# Reading a nanobody interface with an RNase H family protein

The target, an RNase H family protein from Clostridium scindens: MYEIHIFTSVDSANTRKSKKTYQYRLTWKKEVREGTGEIEGTLHEATLQALVEAMRRINQSCKIHIHSGDRYVLNMIDSQLDRWAGNGFRTAKGEPVQSKGLWEELWRLAKGQLIITEKGE

The starting nanobody: QVQLVESGGGLVQAGGSLRLSCAASGYISDDYVLGWFRQAPGKEREGVAAMKWSSSSTLYADSVKGRFTISRDKGKNTVYLQMDSLKPEDTATYYCAAGLARSWPDEIDQWGQGTQVTVSS

Predicted complex (target, then binder):
């Protein structure tokens, strides 16, 4: 079983929508894969986009450690993602969760993976 | 710490099915993974399937993917291994294991006693 670490970063901690440059890095054993991109979005949307792109590069069942400074995203992965998948990605008031499409894609990519969030190593 | 007791092993013909159960005593932390290992005579113990106690996050060895299914019943404090399309090479002692997700599978906190599965040709 592979053990993969994903590290994400965004060029700005600004939470308002703006142009963000994001990066991700996957490591396992001595191997490294990296990627970068740009998005018009919030900090959380940039973090999610980076995670989605990193997860798309994983094609087998793995133990995955997600490292990110975006603790909101990590907390939502831990506390809400299963519940959202079970209720159609809706808030308690029944409205679609913010960035529903990115959360749906992350859920789909996480199938068959053991996910560990790393909050402030 | 939890104590783990396996049951459900036995003798079955190739192509058959068995369902293993692992009853846990005590509280299982949301940070735990429960899973199954197996060991055939003269071979090293190998991971078979694992899942987080708190979520639907699961892993399978390539050799059993599509044939075996891990599940749990939190109300009964029990994890299951449904084994379908059994082959003679699945013959082994099957062990339930529990440990922290962060350390899985390198550090296991608790092992069960094992239950024998024998698949005849």
């Amino acid at each position: 079983m592979y053990e993969i670490h994903i590290f994400t970063s965004v060029d700005s901690a600004n939470t308002r929508k703006s142009k963000k440059t994001y990066q991700y890095r996957l490591t396992w054993k001595k191997e490294v894969r990296e990627g970068t991109g740009e998005i018009e979005g919030t900090l959380h949307e940039a973090t999610l986009q980076a995670l989605v792109e990193a997860m798309r590069r994983i094609n087998q069942s793995c133990k995955i450690h997600i490292h990110s400074g975006d603790r909101y995203v990590l907390n939502m992965i831990d506390s809400q993602l299963d519940r959202w998948a079970g209720n159609g990605f809706r808030t308690a008031k029944g409205e679609p969760v913010q960035s529903k499409g990115l959360w749906e894609e992350l859920w789909r990519l996480a199938k068959g993976q053991l996910i560990i969030t790393e909050k402030g190593e | 710490q939890v104590q783990l007791v396996e049951s459900g092993g036995g003798l079955v013909q190739a192509g058959g099915s068995l369902r293993l159960s692992c009853a846990a005593s005590g509280y299982i932390s949301d940070d735990y993974v429960l899973g199954w290992f197996r060991q055939a005579p003269g071979k090293e113990r190998e991971g078979v399937a694992a899942m987080k106690w708190s979520s639907s996050s699961t892993l399978y060895a390539d050799s059993v993917k599509g044939r075996f299914t891990i599940s749990r019943d939190k109300g009964k404090n029990t994890v299951y291994l449904q084994m379908d399309s059994l082959k003679p090479e699945d013959t082994a002692t099957y062990y339930c294991a529990a440990g922290l997700a962060r350390s899985w599978p390198d550090e296991i906190d608790q092992w069960g006693q094992g239950t024998q599965v024998t698949v005849s040709s």

The site centres on target strands bearing Lys63 and Leu114 to Ile116, bordered by loop residues and the helical Asp78 and Asp82. The binder's CDR2 hydrogen-bonds to the backbone of target Gln113 and Ile115, while its CDR3 meets Lys63, Ile116 and Glu118. Numbering is sequential along each chain, not by an antibody scheme.

All structures and binding effects here are computed; no binder was made or assayed. Each mutant is compared with the template, the best design so far.

## 1. T58S

With T58S, the modelled interaction gets far stronger. Binder Thr58 only grazes target residues 112 to 114, whereas Ser58 forms a main-chain hydrogen bond with the backbone of Gln113. Removing the branching methyl may let the backbones meet, although binder Ser57 and Leu59 lose some packing. This mutant becomes the template.

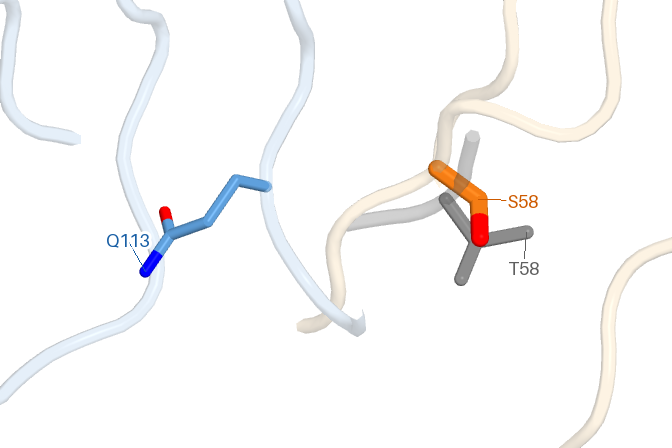
T58S beside target Gln113, with the old side chain gray, the new one orange and target residues blue. Throughout, dashed lines are the polar contacts of just the one model drawn; the description keeps to bonds found in a majority of the models.

## 2. S57A+S103K

S57A+S103K ranks far worse. Binder Ser57 hydrogen-bonds to the backbone of target Gln113 and Ile115; alanine, lacking a hydroxyl, merely brushes them. In CDR3, residue 103 hardly reaches target Lys63 as either serine or lysine. The lost bonds are the likelier cause, but the substitutions are not separated.

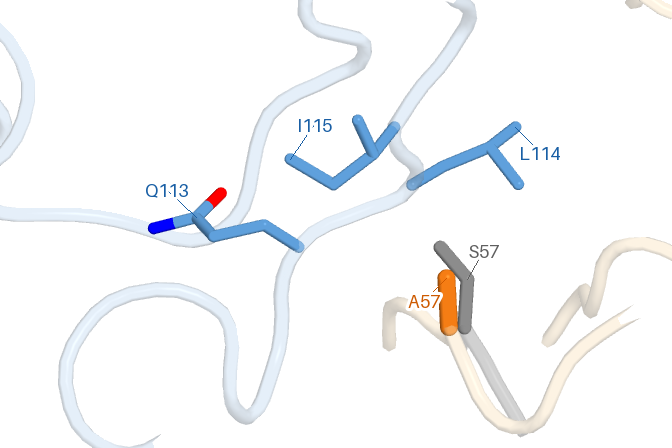
S57A with target Gln113, Leu114 and Ile115.

## 3. S103W+W104D

S103W+W104D is a much poorer predicted binder. In the template, Ser103 is marginal to the interface, while the Trp104 backbone bonds to target Lys63. The mutant cannot be placed reliably, so its contacts are unknown. Adding bulk at 103 and replacing an aromatic ring with a charge at 104 may disturb CDR3.

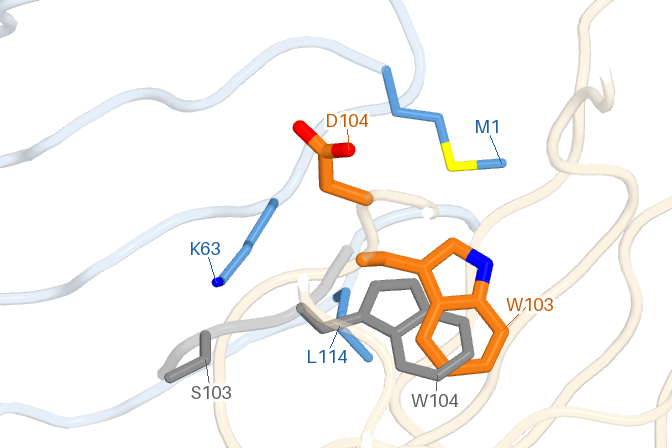
S103W+W104D overlaid on the template's pose, with target Met1, Lys63 and Leu114.

## 4. S56Y

S56Y is expected to hurt. Binder Ser56, in CDR2, hydrogen-bonds to target Asp82 through both backbone and side chain. Tyrosine instead rests against target Leu81, Asp82 and Trp107, and that broader packing apparently fails to repay the lost bonds.

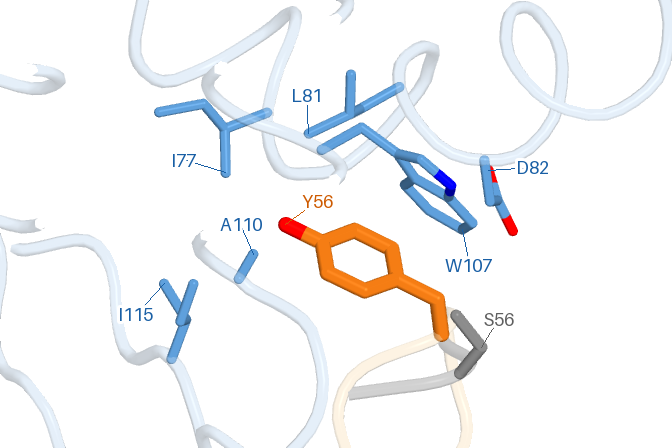
S56Y among target residues including Leu81, Asp82 and Trp107.

## 5. S56D

S56D underperforms in silico. The binder keeps its backbone bond to target Asp82, but a carboxylate replaces the bonding hydroxyl and brings like charges together. Repulsion probably contributes, and both replacements at 56 suggest that the serine's own hydrogen bond matters.

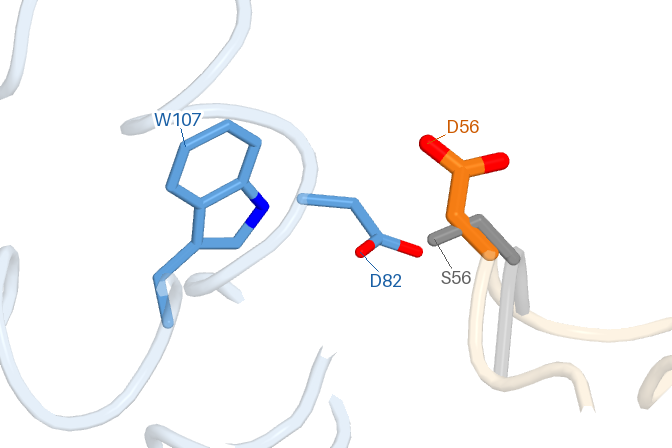
S56D beside target Asp82 and Trp107.

## 6. L34M+S58K

The modelled interaction gets weaker with L34M+S58K. Binder residue 34, in CDR1, has no lasting target contact in either form, and Lys58 keeps the backbone bond to target Gln113. Binder Leu59 even gains packing, so the contacts do not explain the decline.

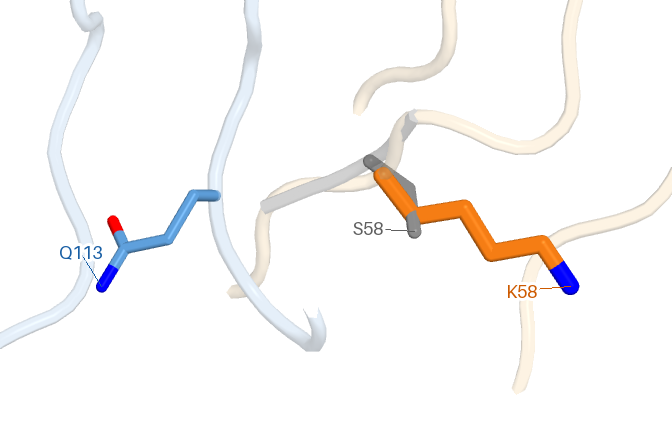
S58K beside target Gln113.

## 7. A101Y

A101Y ranks about level with the template and is not kept. Either residue at this CDR3 position bonds through its backbone to target Lys63 and lies against Ile116. The ring seems to fit without adding anything useful.

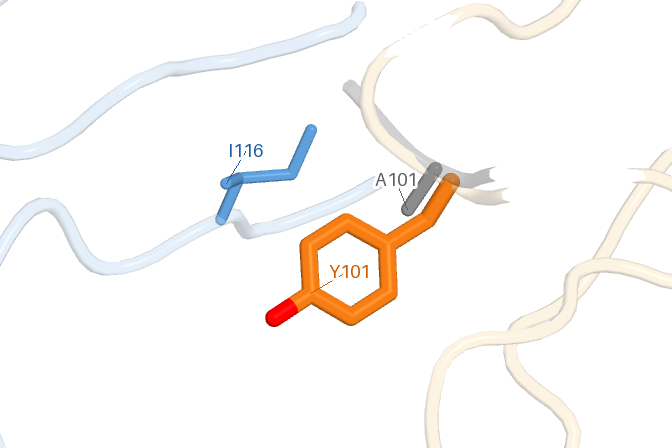
A101Y next to target Ile116.

## 8. R102H

R102H leaves predicted binding essentially unchanged. Binder Arg102 forms a salt bridge with target Glu118; histidine offers a hydrogen bond instead, touches Ile116 and keeps the backbone bond to Lys63. Elsewhere, binder Lys52 gains a salt bridge to target Asp78, while binder Ala101 loses its packing. These exchanges may cancel, and Arg102 stays.

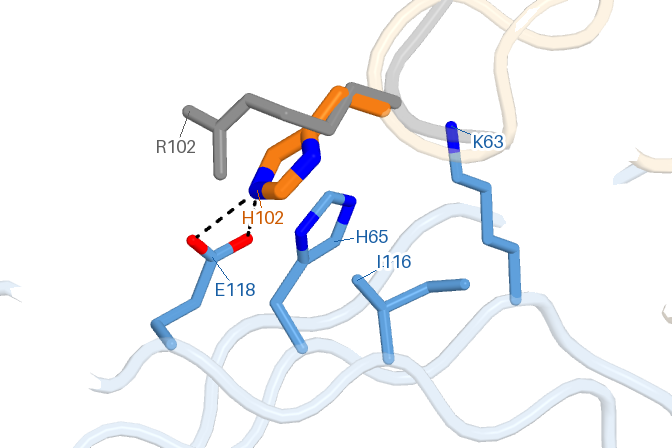
R102H with target Lys63, His65, Ile116 and Glu118.

## 9. S57D

S57D is a poorer predicted binder. The aspartate packs against target Leu114 and still bonds to the Ile115 backbone, but the bond to Gln113 disappears. A hydroxyl both donates and accepts hydrogen bonds, which may explain why serine suits this stretch of target backbone.

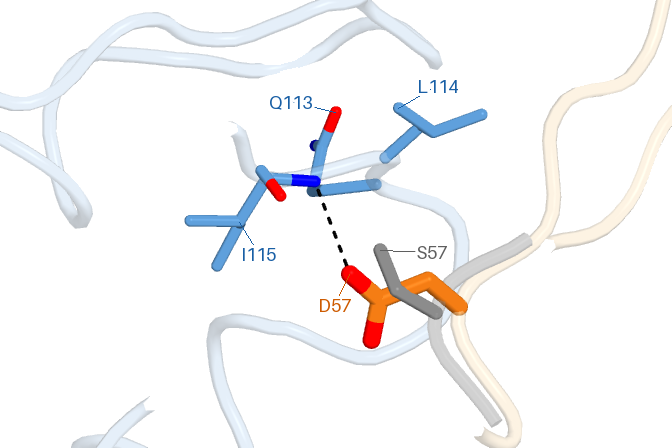
S57D with target Gln113, Leu114 and Ile115.

## 10. K52R+S55R

K52R+S55R ranks worse. Binder Arg52 preserves the lysine's contacts with target Leu114 and Ile115. Where binder Ser55 only skims target Asp82, Arg55 adds a salt bridge to Asp78 and a bond to the Ile115 backbone. These gains leave the result unexplained, though fitting two long cationic side chains into CDR2 may be costly.

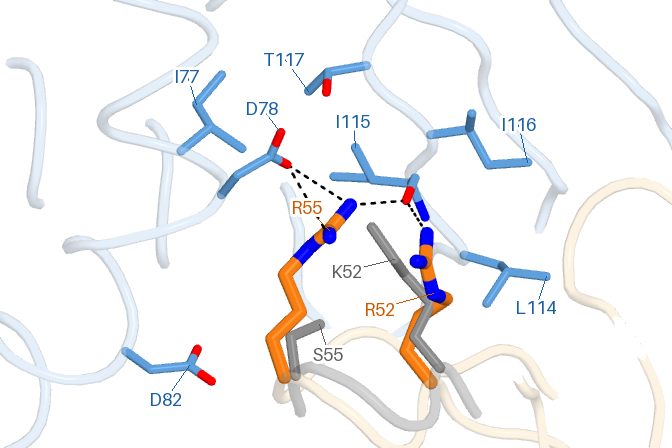
K52R+S55R among target residues including Asp78, Asp82, Leu114 and Ile115.

## 11. S58Q

S58Q weakens the modelled interaction. The binder's backbone bond to target Gln113 persists, and no contact change accounts for the loss. Alongside threonine and the lysine-containing mutant, glutamine suggests that position 58 prefers a small, unbranched residue.

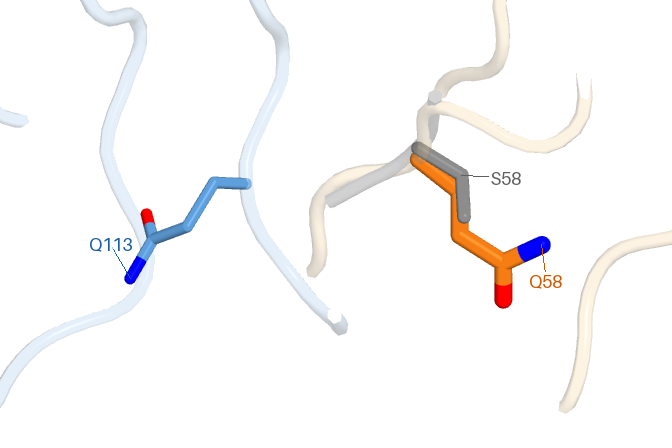
S58Q beside target Gln113.

## 12. S58K+A101V

In silico, S58K+A101V underperforms. Both binder positions retain their backbone bonds, and Val101 extends its packing from target Ile116 to Leu114 as well. The contacts show no obvious penalty. Suspicion falls on Lys58, shared with mutant 6, but it is never tried alone.

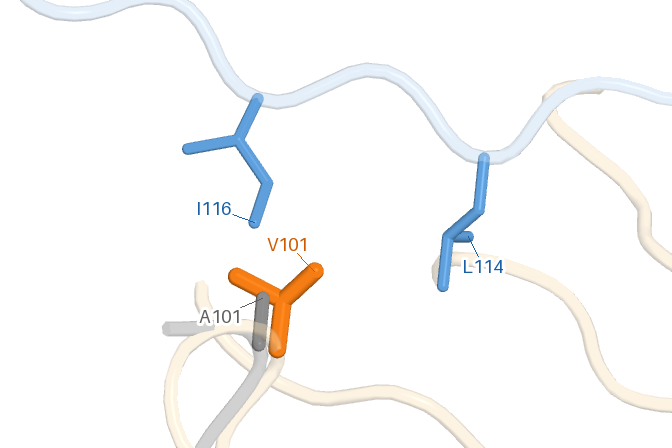
A101V with target Leu114 and Ile116.

## 13. S55T

S55T is expected to help. Binder Ser55 scarcely meets target Asp82, whereas threonine settles against Asp78, perhaps because its extra methyl fills a small gap. The binder's framework Lys65 also gains a hydrogen bond to target Ser61. Thr55 joins Ser58 in the template.

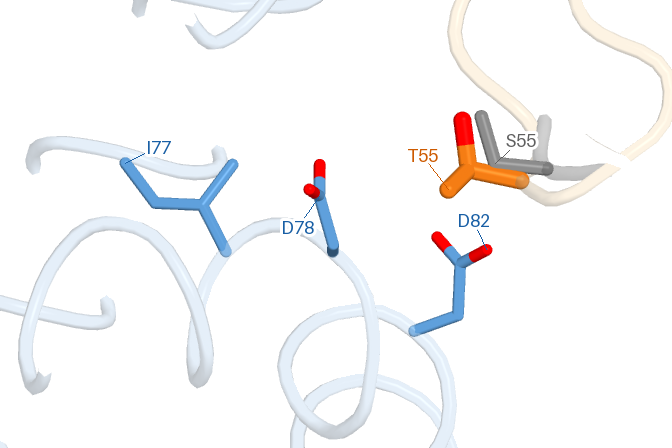
S55T with target Ile77, Asp78 and Asp82.

## 14. L100K+W104Y

L100K+W104Y outperforms the template in silico, and both substitutions carry forward. Binder residue 100 makes no stable target contact before or after, and Tyr104 keeps the tryptophan's backbone bond to target Lys63. Binder Leu59 gains packing on target Cys62, while binder Lys52 loses its bond to target Ile115. These shifts offer no clear explanation, and neither substitution can be credited alone.

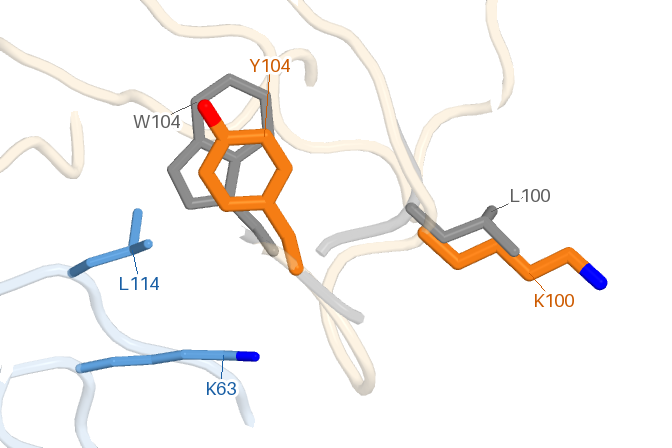
L100K+W104Y with target Lys63 and Leu114.

## 15. S58D+R102I

S58D+R102I is expected to hurt greatly. No dependable bound arrangement emerges. In the template, Ser58 pairs with the backbone of target Gln113, and Arg102 engages target Lys63 and Glu118. Isoleucine cannot make the salt bridge, and aspartate adds charge at a sensitive position, so either could be responsible.

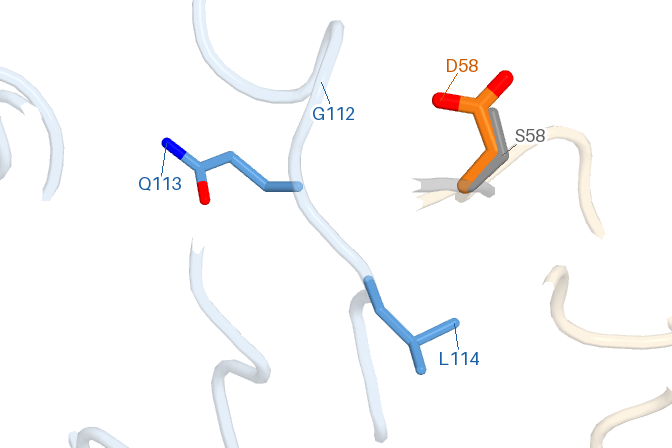
S58D with target Gly112, Gln113 and Leu114.

## 16. Y104D

With Y104D, the modelled interaction gets far weaker. Binder residues 104 and 102 both lose their backbone bonds to target Lys63, and binder Pro105 leaves target Met1. Since a side-chain change removes main-chain contacts, the aromatic ring probably supports the shape of CDR3. This also fits mutant 3.

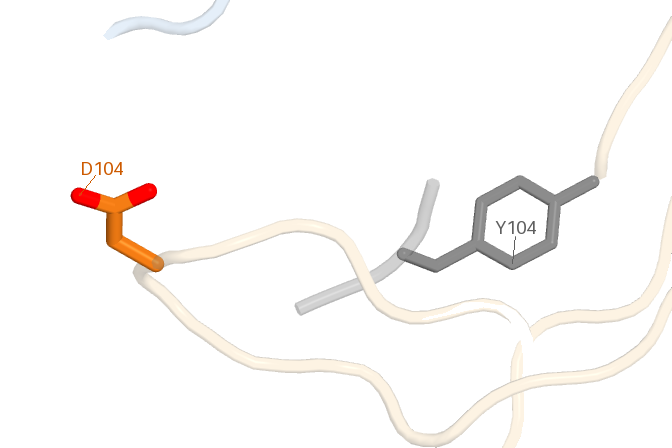
Y104D with the template overlaid on the mutant's pose, and no target residue near enough to draw.

## What the predictions favor

The best design is mutant 14, which carries S55T+T58S+L100K+W104Y and ranks far better than the start.

Its sequence: QVQLVESGGGLVQAGGSLRLSCAASGYISDDYVLGWFRQAPGKEREGVAAMKWSTSSSLYADSVKGRFTISRDKGKNTVYLQMDSLKPEDTATYYCAAGKARSYPDEIDQWGQGTQVTVSS

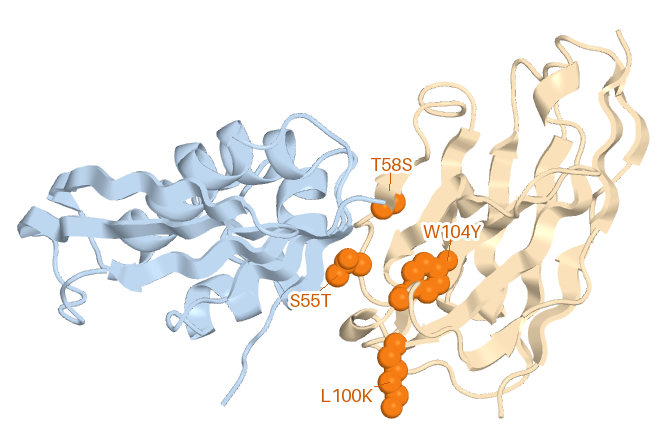
The final complex, with the target pale blue, the binder pale orange and side chains changed from the start as orange spheres.

In CDR2, the predictions favor small hydroxyl-bearing residues: Thr55 against target Asp78, Ser56 bonded to target Asp82, Ser57 bonded to the backbone of target Gln113 and Ile115, and Ser58 pairing main chains with target Gln113. Around them, binder Lys52 forms a salt bridge with target Asp78, and binder Val33 and Leu59 give nonpolar cover to target Leu114.

In CDR3, they favor a loop presenting the backbones of 101, 102 and 104 to target Lys63. Position 101 accepts alanine or tyrosine, 102 accepts arginine or histidine as a partner for target Glu118, and 104 appears to need an aromatic ring, with Tyr104 alongside Lys100 ranking best.

The predictions argue against aspartate at binder positions 56, 57 and 104, larger residues at 56 and 58, and paired arginines at 52 and 55. Extra contacts alone do not ensure stronger predicted binding; side chains that preserve the backbone hydrogen bonds are the safer starting point.